The target is a bacterial protein containing a DUF1643 domain. Its binding site is broad, combining a strand available for backbone pairing, hydrophobic patches on helices and loops, and several basic side chains.

Target sequence: MKQTFKHRPGLHIEAEFSKENSPVFRYRLSATKTGASNNPKSVCAIMQNPSYACVEFADKSVQVLERVVFEKPYPEFEGVERLIIVNQFAFIQTNDFAGRNDQVGRNNDAAIESALSEAEIILLAWGKDNGFSDRKETIERMIEKQKDKVLLQLAGIHHELFMTALLKNIAPNKAISLGRQKAPLVPRSGFCRR

The starting design is an 85-residue minibinder built from strands and loops: GRIEKVQILPSEDGNSMIIYYDDGTSEVFAIIDVELEKDDENTYLTITMLDSKGKIKEVTLIRASDGSLFLEEEDGDTYRAKIED

A model of the two together, with the target as the first chain:
Amino acid sequence: MKQTFKHRPGLHIEAEFSKENSPVFRYRLSATKTGASNNPKSVCAIMQNPSYACVEFADKSVQVLERVVFEKPYPEFEGVERLIIVNQFAFIQTNDFAGRNDQVGRNNDAAIESALSEAEIILLAWGKDNGFSDRKETIERMIEKQKDKVLLQLAGIHHELFMTALLKNIAPNKAISLGRQKAPLVPRSGFCRR
Amino acid sequence: GRIEKVQILPSEDGNSMIIYYDDGTSEVFAIIDVELEKDDENTYLTITMLDSKGKIKEVTLIRASDGSLFLEEEDGDTYRAKIED
């Protein structure tokens, strides 16, 4: 049974799918803060390909991006009111994605170009060793046409004093080995993740 | 493969996690977010990571009040953990 993820609170979600009754492509998903201005400051995040997120549900990647952009104190995202997610390939597939040319989607390049134009910040989130070089080159050429954009990569966070304190107290800079058997359910009071 | 051990590697360019599997392979992940939470019994460090192909994964390190350490995977499977020398 797949895990169900909720969109973060206070967001209005829109999505553009291919037109068939059971869509095979998602060209765009956007999350806008409730009460955002008419011209919201926007981040365009570019991922590999969509999973099952839609207006009604998030998936893991969409929910994480919503948290990072809207809920964390990263100065790069100060004042951002909208997250737009586009992909190298619009084909919806959760596992074992192959990246064939027919999985790009005929409207996908137009959706990417529109999102790049709308956003002040472009966030590359497709992974360092993403092997789809033709799609990367195409999208990088689209980005090169843009003016006055901030280009970011989703990468390891900078090591802050807060992270150092956590690593010393909870997760030291040593290897942590696991036992062979599952542990009993660890009791939790008040912690709810999903 | 099953996770055999993990290691957090801080650096000036960004924090990474290495996950070693029982088949002898390993993966390197970029740590993109952390969340610290506490309840009466435990401290939880939830580590959100990006693999080299752009997939986002999450693990939680749990330290109980008696000092026991556990690692919880995304599906809720939890294992006793021990800091290596």

Binder strands 1 and 7 form backbone hydrogen bonds along target residues Ala175 to Gly179, while strands 3 to 6 supply hydrophobic contacts and salt bridges. All structures and outcomes here come from computation, not experiment. Each mutant is compared with its parent, the best design up to that point. Residues belong to the binder unless identified as the target's.

## Mutant 1: L69Y and I83T

L69Y with I83T leaves predicted affinity about the same, so the parent stays. Tyr69 in strand 6 gains a hydrogen bond to the backbone of target Asn169, but Thr83 in strand 7 loses the isoleucine's packing against target Lys174. The gain and loss may cancel.

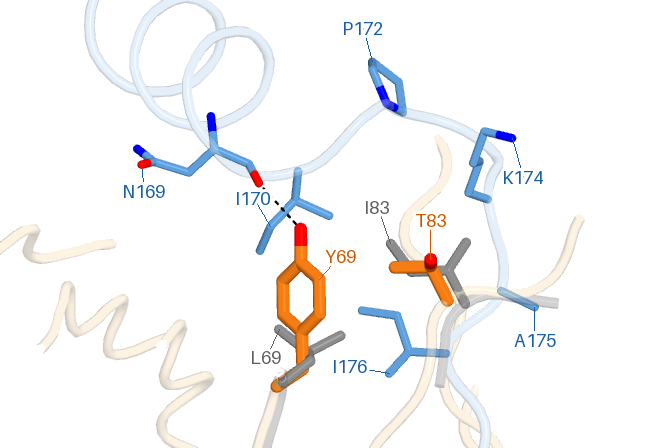
I83T and L69Y near target Asn169, Lys174 and Ile176, with old side chains gray, new ones orange and target residues blue. Each close-up shows one of several predicted models, with close polar atoms joined by dashes; the text follows the consensus of the predictions, so the two can differ.

## Mutant 2: S52D and K53Y

Together, S52D and K53Y are predicted to stabilize the complex, and both are carried forward. In this loop, Asp52 keeps the serine's backbone hydrogen bonds to target Asp129 and Asn130 but loses the one to target Lys128. Tyr53, like the lysine, only grazes the target. These small differences do not explain the gain.

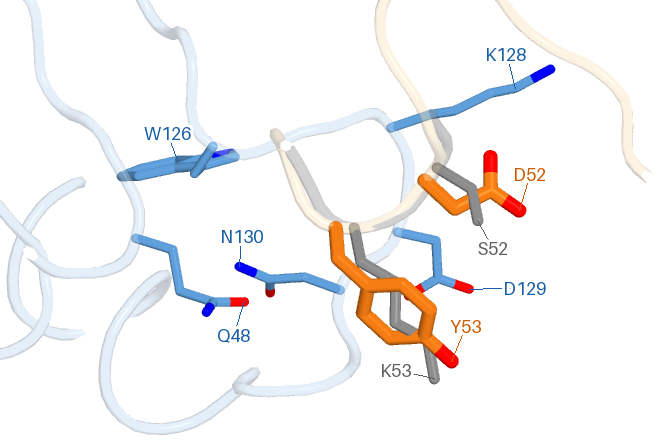
S52D and K53Y beside target Trp126, Lys128, Asp129 and Asn130.

## Mutant 3: I32N and L45Y

With I32N and L45Y, predicted affinity falls sharply, and neither is kept. In the parent, Ile32 in strand 3 rests against target Leu154, and Leu45 in strand 4 against target Ile170. The mutant cannot be placed reliably on the target. A polar amide or a bulky ring could each disrupt such hydrophobic contacts.

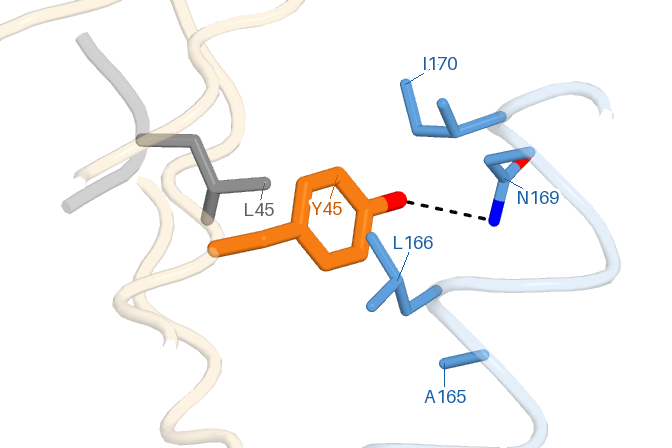
L45Y with target Ala165, Leu166, Asn169 and Ile170.

## Mutant 4: E41L and L45R

The pair E41L and L45R is strongly disfavored by the calculation and is dropped. No dependable bound structure emerges. Loop residue Glu41 only skims target Pro187 and Ser189 in the parent, so suspicion falls on replacing Leu45 beside target Ile170. Tyrosine and arginine are both larger and more polar than leucine, though neither is tested alone.

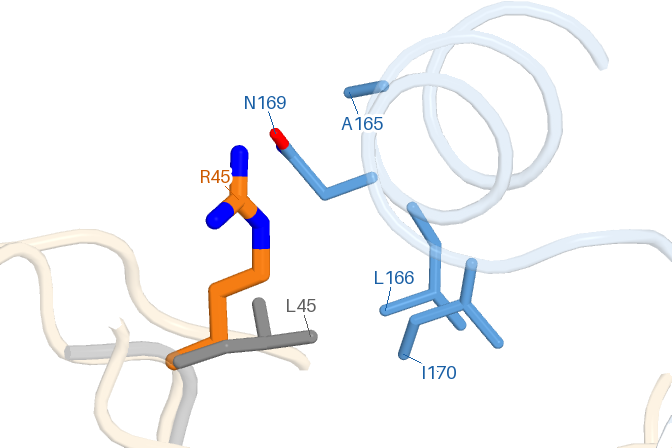
L45R with target Ala165, Leu166, Asn169 and Ile170.

## Mutant 5: T60D and A81F

T60D and A81F are predicted to destabilize the complex, leaving the parent in place. Asp60 in strand 5 turns a marginal contact with target Arg193 into a salt bridge. In strand 7, Phe81 lies against target Leu178, Gly179 and Arg180, where alanine made little contact. However, the binder shifts, and strand 1 loses packing and backbone pairing with target Leu178, pairing with target Arg180 instead. That displacement may outweigh the new contacts.

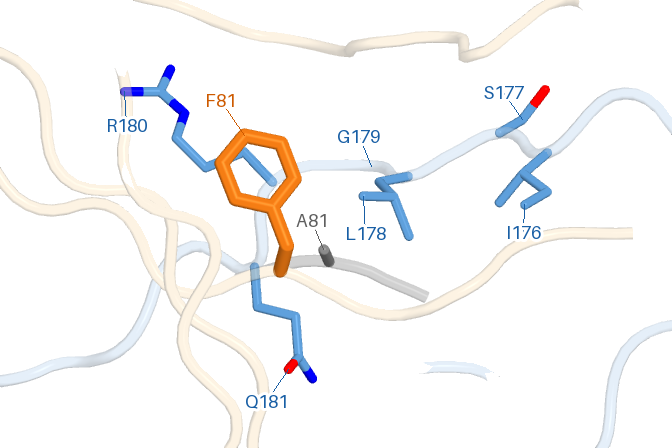
A81F along the target segment from Ile176 to Gln181.

## Mutant 6: E4K and P10A

The calculation is indifferent to E4K with P10A, and the parent is retained. Lys4 in strand 1 preserves the backbone hydrogen bond to target Leu178, an interaction that needs no particular side-chain charge. Loop residue 10 trades contact with target Pro172 for target Met163, apparently an even exchange.

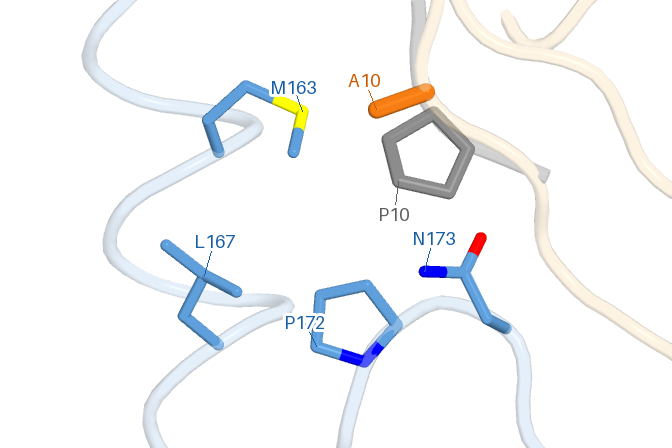
P10A near target Met163, Leu167, Pro172 and Asn173.

## Mutant 7: N15D and T48A

With N15D and T48A, predicted affinity rises, and this mutant becomes the parent. Loop residue Asn15 only brushes target Met163, whereas Asp15 settles against target Phe162. Ala48 in strand 4 keeps the threonine's contact with target Val64. Elsewhere some packing is lost, but Ile56 gains contacts with target Ser61 and Leu65. The smaller alanine may let that helix sit closer, although the two substitutions cannot be separated.

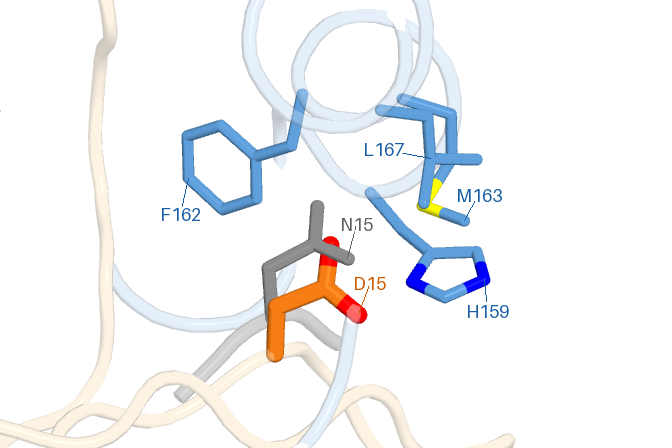
N15D near target His159, Phe162 and Met163.

## Mutant 8: D15R and I32N

D15R plus I32N is predicted to destabilize the complex severely and is discarded. The parent sets Asp15 against target Phe162 and Ile32 against target Leu154; the mutant has no trustworthy binding geometry. The same happens in mutant 3, which also carries I32N, suggesting that position 32 needs a hydrophobic side chain. The charge reversal at position 15 may contribute too.

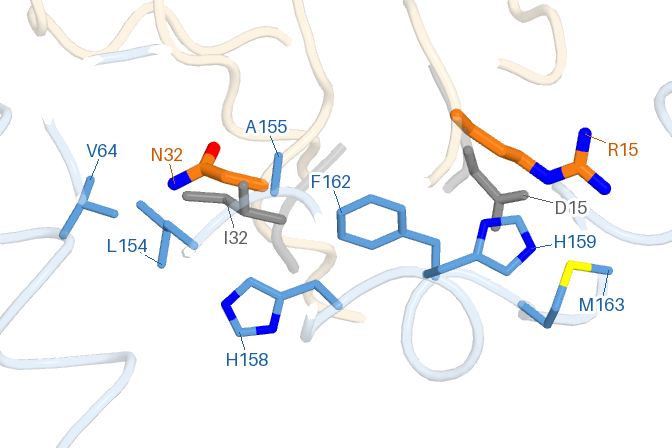
I32N and D15R with target Leu154, Ala155, His158 and Phe162.

## Mutant 9: D39S and L71W

Combining D39S and L71W makes no appreciable difference to predicted affinity, so neither is adopted. Loop residue Ser39 gives up the aspartate's hydrogen bond to the backbone of target Ser189. Trp71 in strand 6 contacts target Leu178 as leucine does, while Tyr79 loses that contact. The larger ring may simply redistribute the packing.

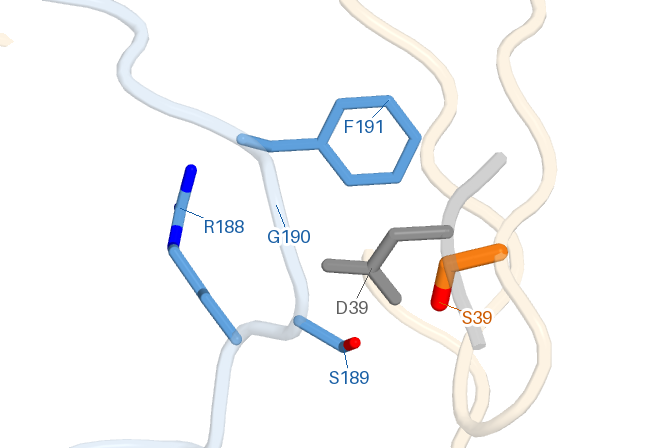
D39S beside the target loop from Arg188 to Phe191.

## Mutant 10: G14A and N42P

G14A and N42P are together neutral in the calculation, and the parent stands. Loop residue Ala14 reaches target Gly156, where glycine has no lasting contact. Pro42 in strand 4, which cannot donate a hydrogen bond, loses the asparagine's bond to the backbone of target Pro187. The effects plausibly offset each other.

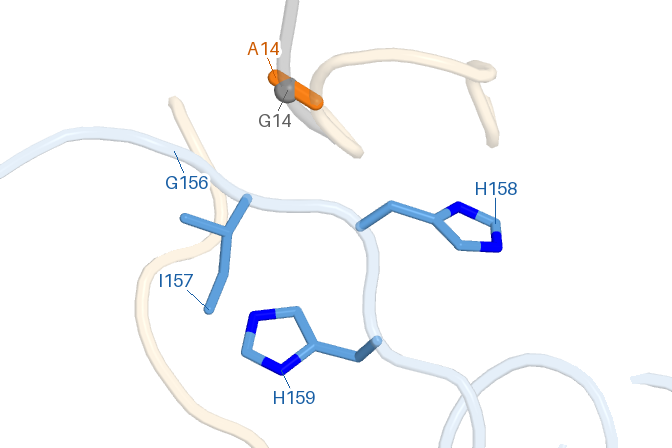
G14A beside the target loop from Gly156 to His159.

## Mutant 11: E37K and L50M

E37K with L50M is favored by the calculation and gives the new parent. In strand 3, Lys37 gives up the glutamate's salt bridge to target Arg193 and its contact with target Phe191. Met50 in strand 4 takes the leucine's place against target Leu154. Flexible methionine may fit there better, but the contacts, which show mainly losses, do not account for the improvement.

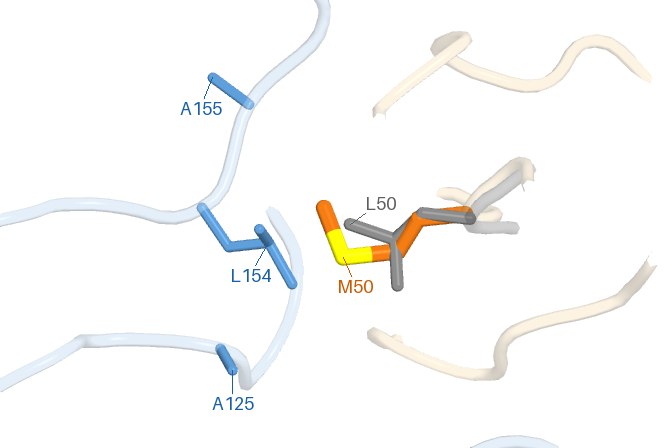
L50M with target Ala125, Leu154 and Ala155.

## Mutant 12: T43E and L61F

When T43E joins L61F, predicted affinity falls, and the parent is kept. Glu43 in strand 4 still contacts target Leu166, placing a charge by a hydrophobic side chain. Phe61 in strand 5 stays on target Ile176 but moves from target Leu166 to Leu167. Elsewhere, Asp15 loses a hydrogen bond to target His158. Either charge or bulk could be unwelcome at this leucine-rich patch.

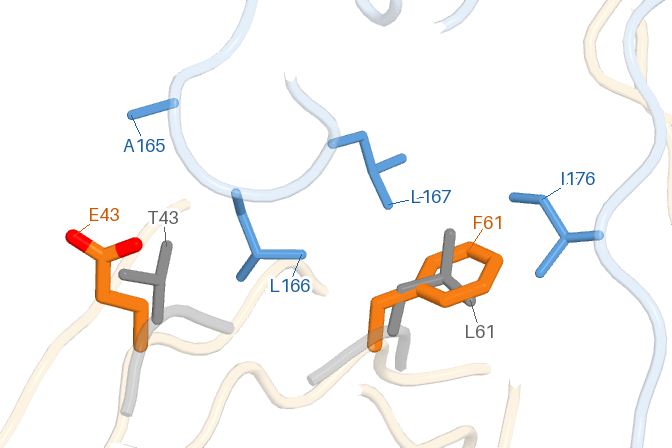
L61F and T43E near target Leu166, Leu167 and Ile176.

## Mutant 13: D51Y and K55E

D51Y and K55E are heavily disfavored by the calculation and are not retained. Lys55 in strand 5 hydrogen-bonds to target Asn95 and the backbone of target Thr94, while Glu55 holds neither. Position 51 in strand 4 only grazes target Gly127 with either side chain. Asp15 and Ile31 also lose backbone pairing with target Ile157, suggesting a disturbance well beyond the substituted positions.

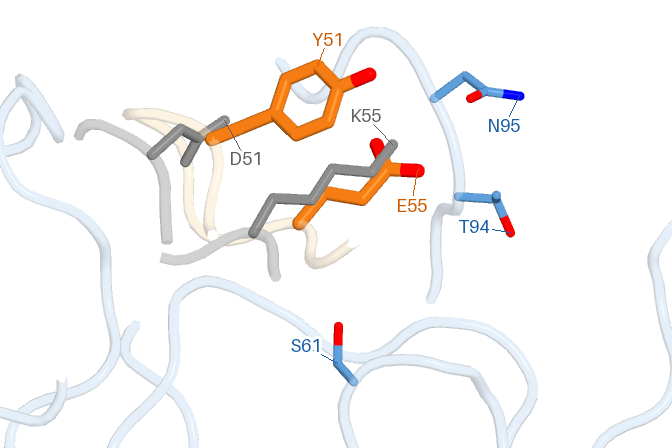
K55E and D51Y with target Ser61, Thr94 and Asn95.

## Mutant 14: T43E and D51Y

Pairing T43E with D51Y is predicted to destabilize the complex, so the parent remains. Glu43 exchanges the threonine's packing against target Leu166 for a hydrogen bond to its backbone. Tyr51 adds no firm contact, and its neighbors Asp52 and Tyr53 lose packing against target Lys128 and Asp129, respectively. Asp51 may therefore help shape the adjoining loop.

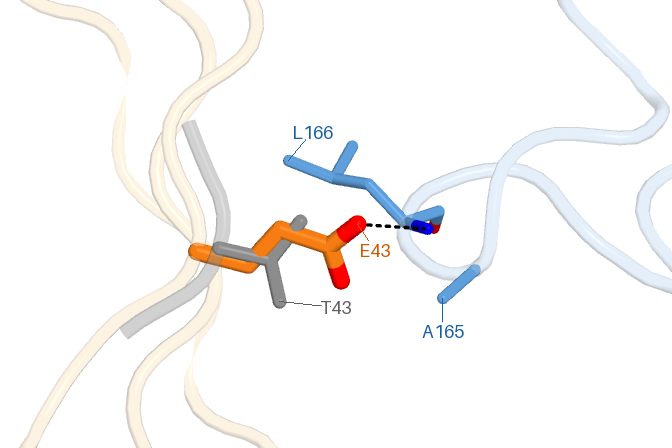
T43E beside target Ala165 and Leu166.

## Mutant 15: V28T and K55E

V28T together with K55E lowers predicted affinity, and both are set aside. Position 28 in strand 3 has no persistent target contact before or after. Glu55 again loses the bonds to target Thr94 and Asn95, and Ile56 loses contacts with target Ser61 and Leu65. K55E is the likelier cause, since a carboxylate cannot replace lysine as a hydrogen-bond donor.

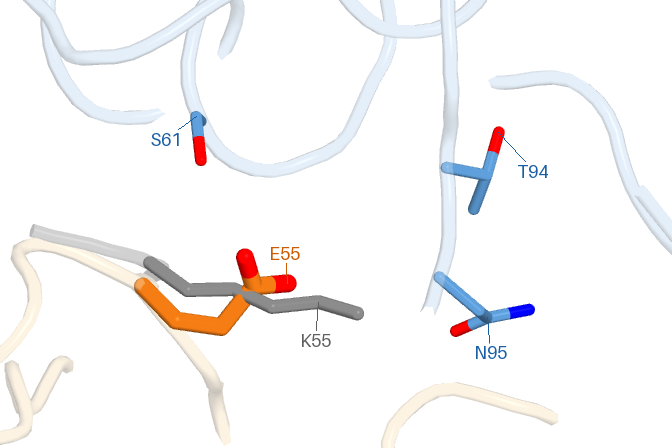
K55E near target Ser61, Thr94 and Asn95.

## Mutant 16: K55E and L61F

With K55E and L61F, predicted affinity falls steeply, and the parent is unchanged. Glu55 keeps only a faint contact with target Thr94 in place of the lysine's hydrogen bonds. Phe61 adds target Leu167 to the leucine's contacts with target Leu166 and Ile176, but this wider reach evidently does not compensate.

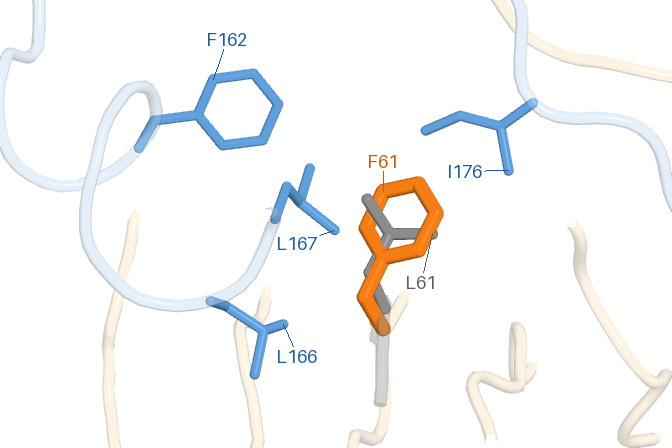
L61F among target Phe162, Leu166, Leu167 and Ile176.

## Mutant 17: T43E and K55E

T43E plus K55E is predicted to destabilize the complex greatly and is rejected. Glu43 retains little of the threonine's packing against target Leu166, and Glu55 forfeits the hydrogen bonds to target Thr94 and Asn95. Loosening separate parts of the interface at once may explain the size of the drop.

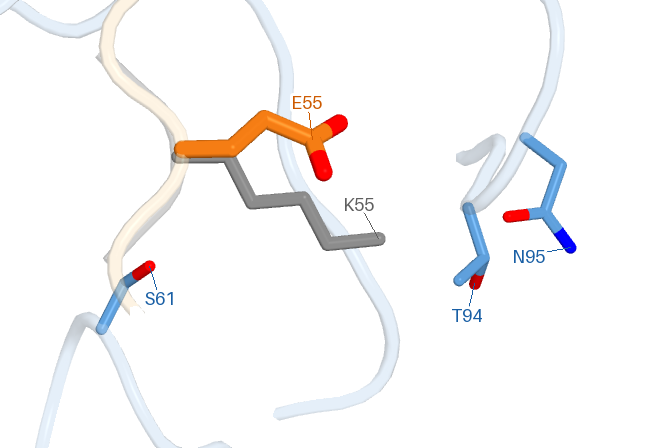
K55E with target Ser61, Thr94 and Asn95.

## Mutant 18: L61F and E72R

The combination of L61F and E72R is disfavored by the calculation and is not kept. Phe61 holds on to target Ile176 but loses target Leu166. In strand 6, Arg72 cannot maintain the glutamate's salt bridge to the like-charged target Arg188, and Tyr44 loses contact with that arginine too. Either substitution could contribute.

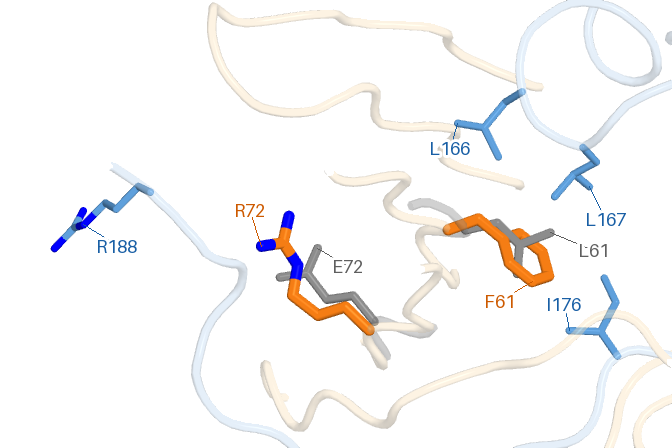
L61F and E72R with target Leu166, Leu167, Ile176 and Arg188.

## The final design

Mutant 11 is the best design overall, with a predicted affinity far above that of the start and a confidently modelled interface. It carries N15D, E37K, T48A, L50M, S52D and K53Y.

Final sequence: GRIEKVQILPSEDGDSMIIYYDDGTSEVFAIIDVELKKDDENTYLTIAMMDDYGKIKEVTLIRASDGSLFLEEEDGDTYRAKIED

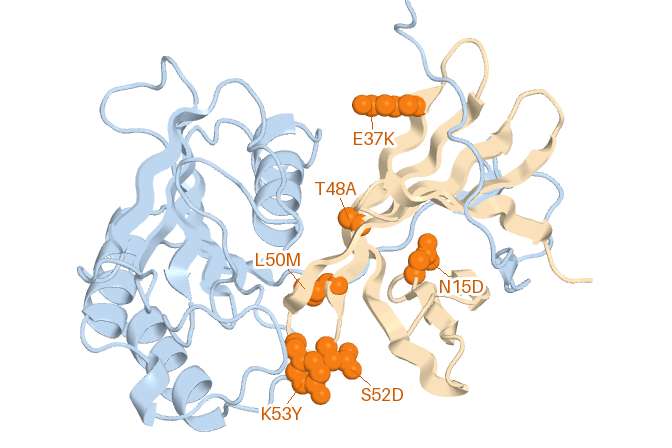
The whole final complex, with the target pale blue, the binder pale orange and side chains that differ from the start as orange spheres.

## What this target wants from a binder

The predictions favor preserving backbone pairing: strands 1 and 7 along target Asn173 to Gly179, positions 15 and 31 with target Ile157, and position 52 with target Lys128 and Asp129. They also favor aliphatic side chains on the hydrophobic patches, with Ile32 and Met50 at target Leu154, Leu45 at target Leu161 and Leu167, Leu61 at target Leu166 and Ile176, and Ala48 and Ile56 at target Val64.

The preferred polar pattern puts a donor, Lys55, by target Thr94 and Asn95, and an acceptor, Asp15, by target His158, with Tyr53 lying against target Asp129 and Asn130. Acidic side chains meet the basic ones: Asp33, Glu35 and Glu58 around target Lys60, Arg67 and Lys72, and Glu72 at target Arg188.

Because substitutions come in pairs, the best-supported warnings are those that recur in disfavored mutants: K55E, I32N, T43E, D51Y, L61F and large, more polar replacements for Leu45. The predictions also argue against adding contacts at the cost of shifting the existing strand pairing.